Client: What surface does the binder cover? The target is a DUF6504 domain-containing protein from a Chloroflexota bacterium, possibly just one domain of it, and the binder is a 91-residue minibinder.

Target: MATVRGAPINEPILVTAKEHGYFPKAFVWRGQRHAVQAVEQCWTTARRHWRGRVEQHCFRVRTAEATFVLSQDLTRDAWRIDQVISRKR

Starting design: QLSFSELLKLMSDEELKKLIEKIEKIAKKLKEDYERRNADDKQYYMEAKAEDGSGRRHFFQIGFAASPAGIKLAEKIVEWIKEELEERKKQ

Folding the sequences together gives this model.
């Protein structure tokens, strides 16, 4: 299998806990809970789309299972996994 | 690796105040760029760093887009740092 690190995904998640009200601390993806050990980076994106601007807060998070890139759509307060950067121990 | 809260707790009051000043300068640039409408995908970055009791260095990188979202993130981080400073006065 020719696995690409940082393989793109675009799937919804449920953030169940936040540090200080906005850094994710725990989330559920595909029915499995992930605890965030560290937020390694955060950033924002703002892009023009044919329906308007799309603004997101994005987070690179380390968990016991993998490192993920999560994004929060700021208009809808909806979270997604954008990428799985690496898997496993 | 440390959470952002843990990293802030390793920083001195002076380091936290300097971090606030740096982020506030970035926020001003974000607002200026946003008002000029030249800012799609333009990012400003900063790094917070601290040294723990064993001498290990810890880093946290933050990126801000010149947008309402980036401005809000900058304001939230400044609020977080100010809350840490205020908590220290109660101890």

Consultant: It covers a mostly strand-built surface. The binder's second strand pairs with the target's backbone at C42 and T44, while its third helix runs from the target's E55 and H57 to an aromatic patch of H20, Y22 and F23. All structures and binding outcomes here come from computation, not measurement.

Client: What do the mutations Q1M and I62F do?

Consultant: Predicted affinity is about the same, so neither is kept. At the binder's tip, Q1 rests on the target's A38 and R62, and methionine retains only R62. In the second strand, phenylalanine lies against the target's C42 just as isoleucine does.

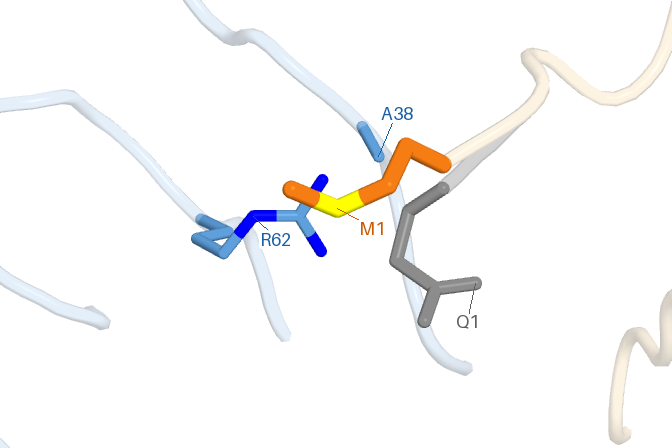
Q1M beside the target's A38 and R62, with the old side chain gray, the new one orange and target residues blue. Here and below, any dashes link polar atoms that lie close in one sampled model; the discussion ignores those that don't recur across predictions.

Client: And A69I with L73M, in the third helix?

Consultant: These leave predicted affinity essentially unchanged and are set aside. Isoleucine extends to the target's Q56 and L74 but lacks alanine's backbone hydrogen bond to H57. Methionine adds the target's Y22 and W43. Meanwhile the binder's P68 and I77 lose their packing, which may cancel the gains.

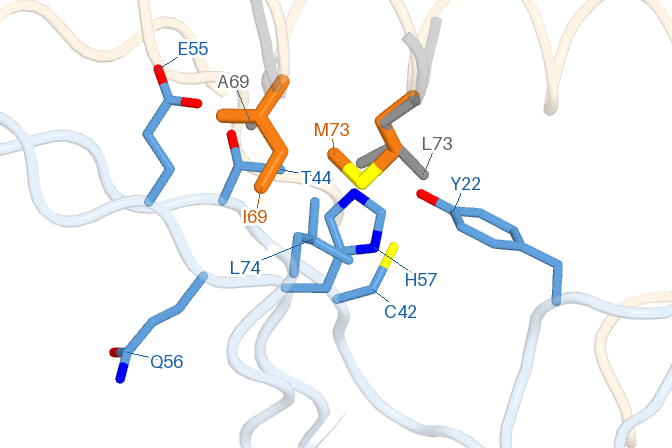
A69I and L73M with the target's Y22, C42, T44, E55, Q56, H57 and L74.

Client: What about I77W and W80H?

Consultant: They are expected to reduce affinity greatly, and are dropped. Originally I77 touches the target's F23, and W80 spreads over E19, H20, Y22 and F23. The variant cannot be placed reliably. Crowding at 77 or reduced coverage at 80 could be responsible.

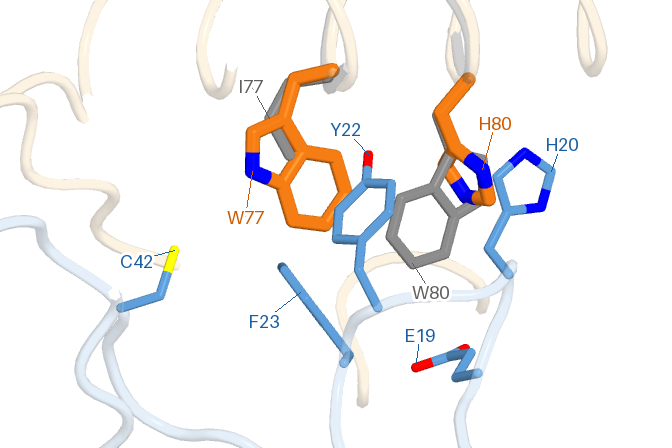
W80H and I77W, laid onto the earlier design's pose, near the target's E19, H20, Y22, F23 and C42.

Client: How does the step with F4D and A65E fare?

Consultant: Predicted affinity is lower, so the starting design stays. The binder's F4 meets the target's F23, and A65 sits against T44, hydrogen bonding to it through its backbone. No dependable arrangement emerges for the variant, but both mutations put a negative charge where a nonpolar side chain packs, which is plausibly costly.

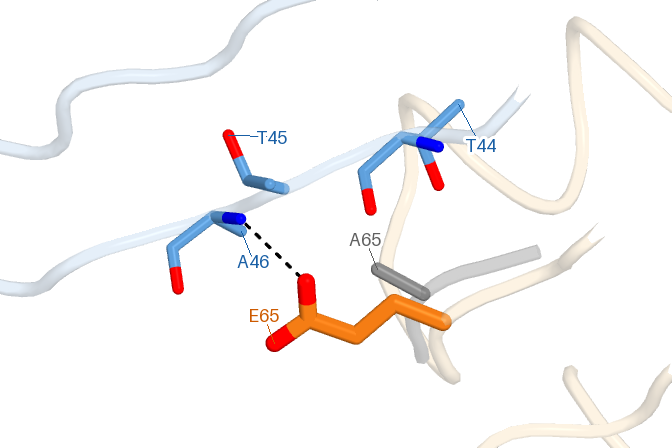
A65E next to the target's T44, T45 and A46.

Client: Suppose the helix takes W80M and E83K.

Consultant: Predicted affinity hardly moves, and they are not retained. Methionine holds the target's H20 and F23 while releasing E19 and Y22. Lysine loses glutamate's hydrogen bond to the target's H20, though the binder's S5 and K76 now bond to that residue. A flexible nonpolar side chain seems able to stand in for tryptophan here.

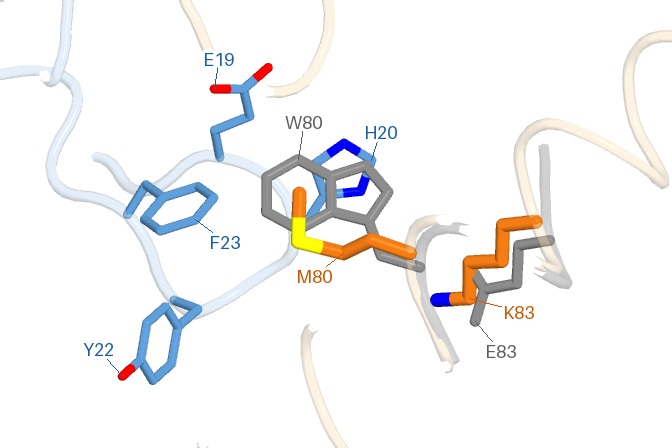
W80M and E83K with the target's E19, H20, Y22 and F23.

Client: What comes of D40H and G63M?

Consultant: No real change in affinity is predicted, so both are left out. The binder's D40 forms salt bridges with the target's R48 and R53, whereas histidine only grazes R53. Methionine preserves glycine's backbone pairing with the target's C42 and T44 and adds packing on W43. A loss and a gain may offset each other, or both may be small.

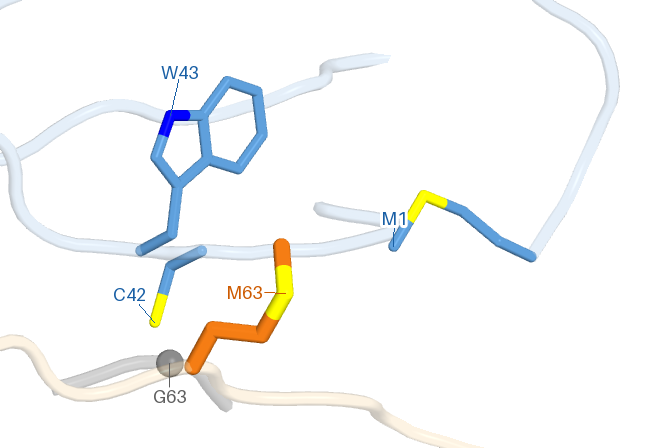
G63M near the target's M1, C42 and W43.

Client: And L2M with D41W?

Consultant: Predicted affinity stays level, and neither is adopted. Both are fringe loop positions. Residue 2 only brushes the target around A38 in either form. Aspartate 41 skims the target's A46 and R47, and tryptophan finds no lasting contact, so its large ring appears to go unused.

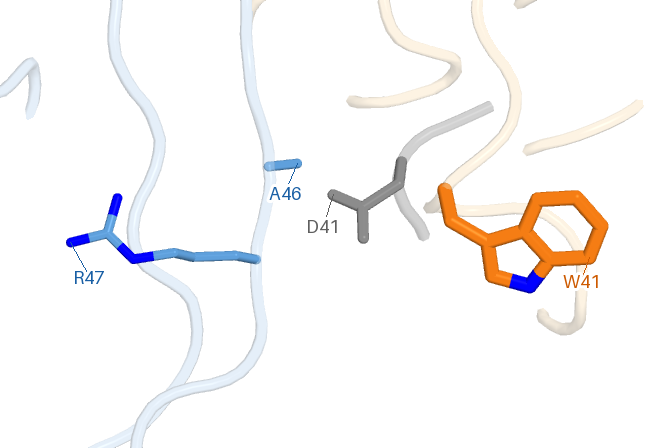
D41W beside the target's A46 and R47.

Client: What happens with P68E and A69K?

Consultant: The pair is expected to reduce affinity and is discarded. The binder's P68 and A69 both nestle against the target's E55, with A69 also meeting T44 and H57. The variant's placement is uncertain. Glutamate might repel the target's E55, or lysine might fit poorly in alanine's space.

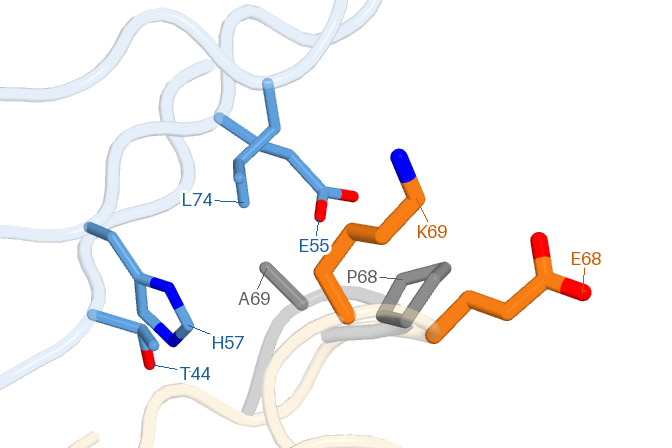
A69K and P68E with the target's T44, E55, H57 and L74.

Client: How about D40E and F60Y?

Consultant: Predicted affinity is lower, so the starting design remains the best design so far. The binder's D40 has its salt bridges, and F60 sits among the target's F23, V39 and C42. The variant has no trustworthy bound structure. Tyrosine may bring a hydroxyl into that nonpolar site without a partner, though this step cannot separate the mutations.

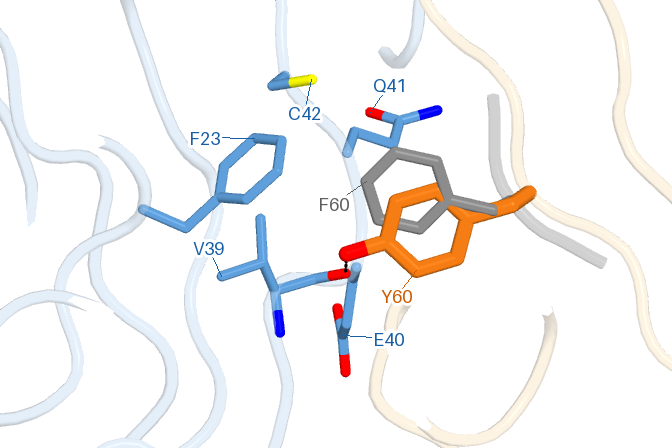
F60Y among the target's F23, V39, E40, Q41 and C42.

Client: What do S67R and I77R do?

Consultant: Predicted affinity is much lower, and both are dropped. The binder's S67 lies lightly against the target's A46, R53 and E55, while I77 meets F23. No clear binding geometry results. Arginine at 67 could repel the target's R53, and at 77 it puts a long, charged group in place of compact nonpolar packing.

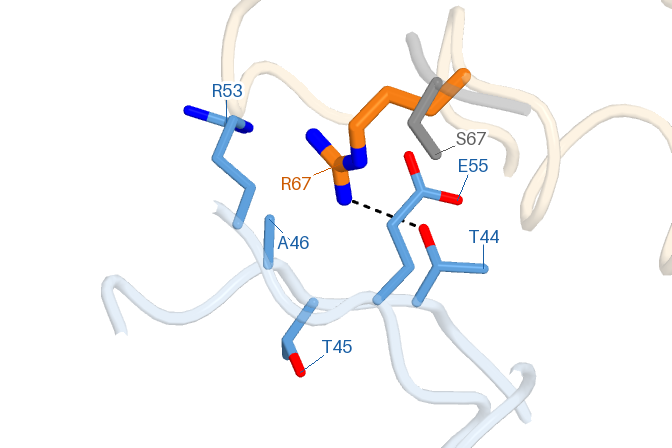
S67R near the target's T44, T45, A46, R53 and E55.

Client: And the step with I26E and Q61P?

Consultant: Predicted affinity is higher, making this the best design so far, with both mutations carried forward. Position 26, in the second helix, has no stable target contact either way. At 61, glutamine's hydrogen bond to the target's Q41 gives way to proline packing, and the backbone bond with C42 survives, since proline can still accept one through its carbonyl. The binder's F60 gains the target's Q41 and K72 gains H57, while S3 and S5 lose their bonds to E19. Proline may stiffen the strand in a useful shape, but an indirect effect of I26E is also possible.

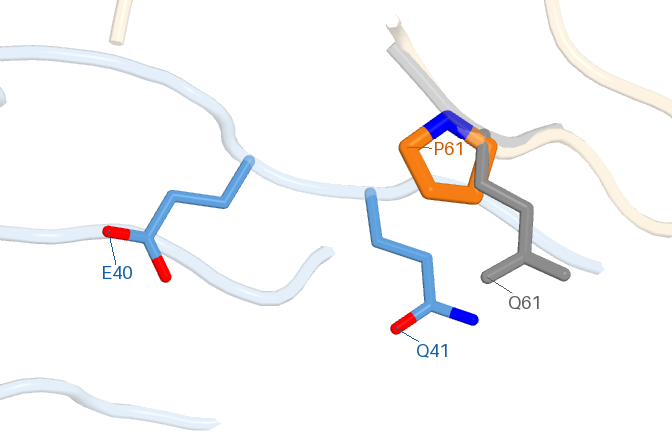
Q61P beside the target's E40 and Q41.

Client: On that design, what about F60Y with K72R?

Consultant: A large reduction in affinity is expected, so they are not kept. Beforehand, the binder's F60 touches the target's F23 and the stretch from V39 to C42, and K72 leans on H57. The variant's position is unresolved. Tyrosine 60 has now appeared with different partners in two setbacks, which casts suspicion on its hydroxyl.

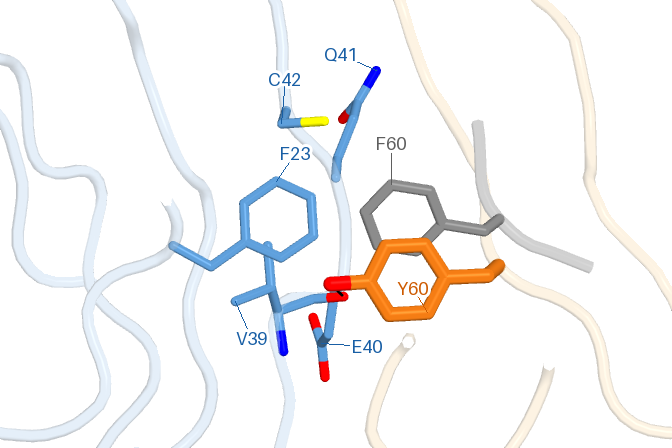
F60Y with the target's F23, V39, E40, Q41 and C42.

Client: And F60N with A69L?

Consultant: Predicted affinity is far lower, and the pair is discarded. Asparagine replaces the ring lying on the target's F23 and C42 with a small polar group, while leucine adds bulk where the binder's backbone bonds to the target's E55 and H57. Without a reliable model of the complex, either could be the cause.

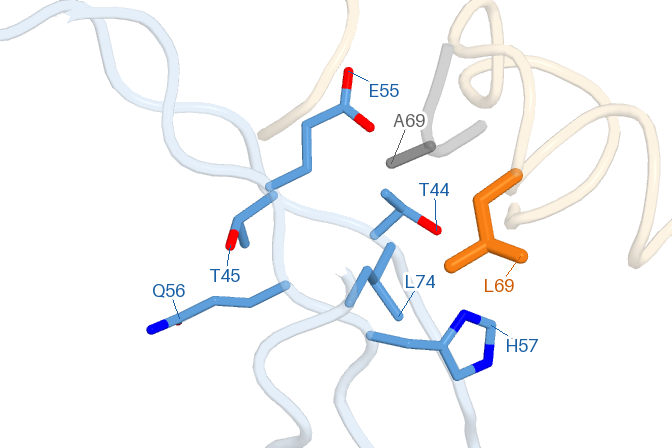
A69L near the target's T44, T45, E55, Q56, H57 and L74.

Client: What if A69L is combined with L73K?

Consultant: That is expected to reduce affinity sharply, and is not carried forward. Leucine 69 reaches the target's Q56 and L74 but loses the backbone bond to H57. Lysine 73 hydrogen bonds to the target's C42 backbone while giving up Y22 and H57, and the binder's P68 and K72 lose their packing. Burying a charge may cost more than the new bond repays.

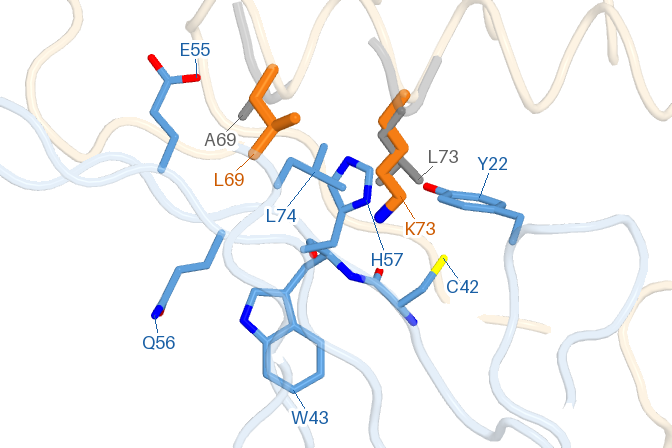
A69L and L73K with the target's Y22, C42, W43, E55, Q56, H57 and L74.

Client: How do I62M and G63M fare together?

Consultant: They are expected to enhance affinity, and both join the best design so far. Methionine 62 keeps isoleucine's contact with the target's C42. Methionine 63 maintains the strand pairing and covers the target's W43, a suitable aromatic partner for its flexible, sulfur-containing chain. Packing shifts elsewhere, with the binder's F4 and F60 leaving the target's F23 and K76 reaching it. The W43 contact may help, but G63M with D40H is neutral, so it cannot take sole credit.

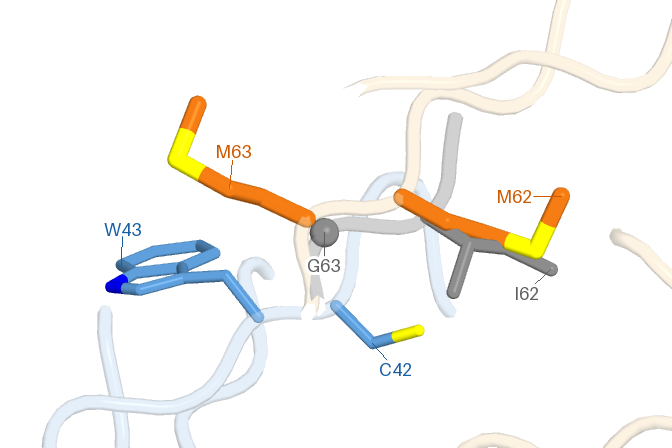
G63M and I62M against the target's C42 and W43.

Client: What about G70N and L73F?

Consultant: Predicted affinity is lower, so neither stays. Where glycine just brushes the target's T44, asparagine packs against it and hydrogen bonds to the T45 backbone. Phenylalanine retains the target's T44, H57 and F59 but loses C42 and W43, and the binder's A69 stops packing on E55. The added bulk may shift the helix unfavorably.

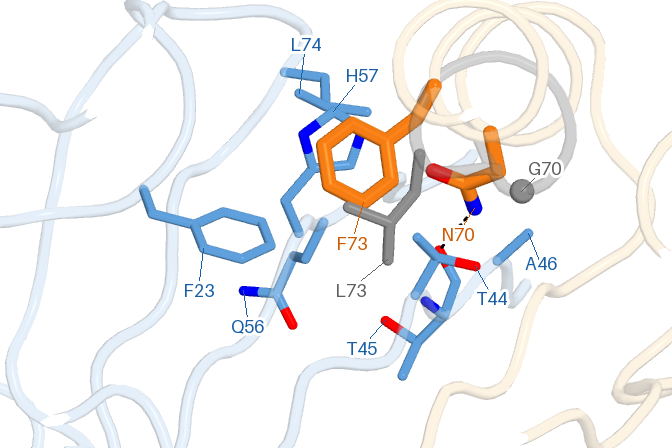
L73F and G70N with the target's F23, T44, T45, A46, Q56, H57 and L74.

Client: And A69N with W80Y?

Consultant: Predicted affinity is far lower, and they are dropped. Asparagine hydrogen bonds to the target's E55 and touches L74. Tyrosine covers the same target residues as tryptophan, but hydrogen bonds to E19 instead of H20, and the binder's K76 leaves F23. These modest contact changes do not explain so large a fall.

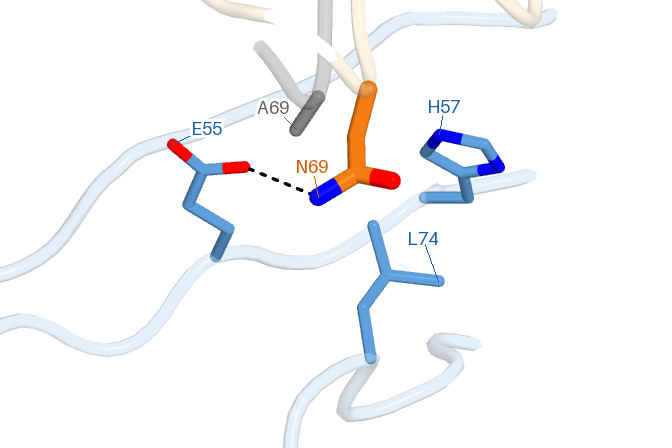
A69N near the target's E55, H57 and L74.

Client: What do D40E and L73G do?

Consultant: Predicted affinity is higher, and both are kept. The binder's residue 40 loses its salt bridge to the target's R53 and only skims R48. Glycine gives up leucine's packing on the target's C42, W43, T44, H57 and F59. Elsewhere, the binder's F4 and F60 return to the target's F23 and A65 meets T45, while K76 and I77 shed some packing. The local losses do not explain the gain, though removing leucine may let the helix settle differently. D40E's presence here also points to F60Y as the likelier problem in their shared step.

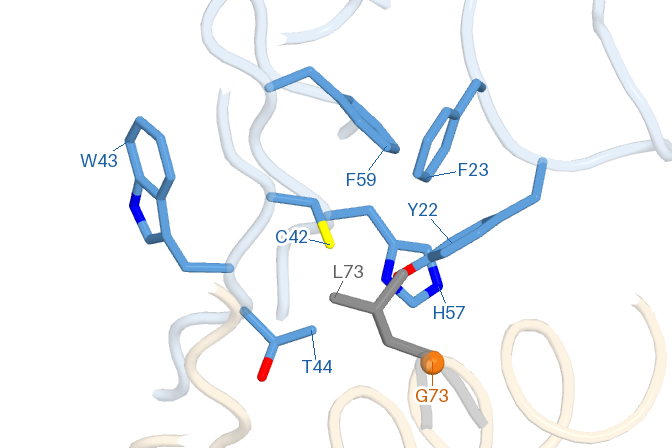
L73G with the target's Y22, F23, C42, W43, T44, H57 and F59.

Client: Which design is best overall?

Consultant: The one carrying I26E, D40E, Q61P, I62M, G63M and L73G. Its predicted affinity is much higher than the starting design's, and its interface is modelled with confidence.

Final design: QLSFSELLKLMSDEELKKLIEKIEKEAKKLKEDYERRNAEDKQYYMEAKAEDGSGRRHFFPMMFAASPAGIKGAEKIVEWIKEELEERKKQ

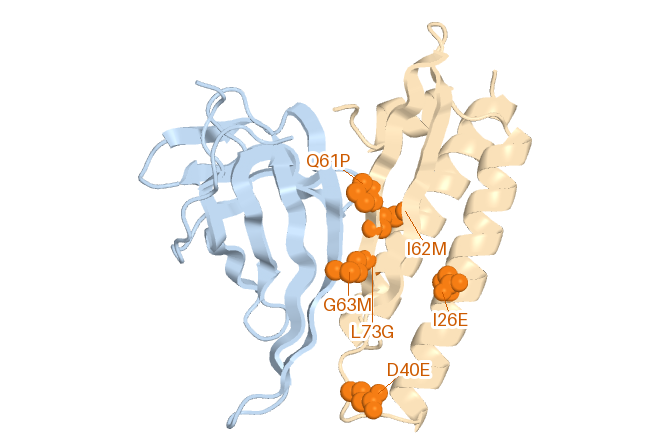
The whole final complex, with the target pale blue, the binder pale orange and side chains that differ from the start as orange spheres.

Client: So what does this target want from a binder?

Consultant: The predictions favor a strand whose backbone bonds to the target's C42 and T44 through binder positions 61, 63 and 65. Along it they favor phenylalanine at 60 against the target's F23 and V39, proline at 61 against Q41, a nonpolar side chain at 62 on C42, methionine at 63 over W43, and alanine at 65.

In the helix, they favor compact P68 and A69 by the target's E55, although isoleucine at 69 is tolerated alongside L73M. Position 73 needs no large side chain. The binder's F4, I77 and W80 supply nonpolar cover for the target's aromatic patch, with methionine tolerated at 80, while the salt bridges from binder position 40 appear dispensable.

Since the mutations come in pairs, the cautions are inferences. The predictions argue against polar groups at binder position 60, bulky or charged replacements at 77, and new charges at packed positions such as 4, 65, 68, 69 and 73. They also argue against adding bulk or hydrogen bonds along the helix merely to make more contacts, since that does not reliably raise predicted affinity.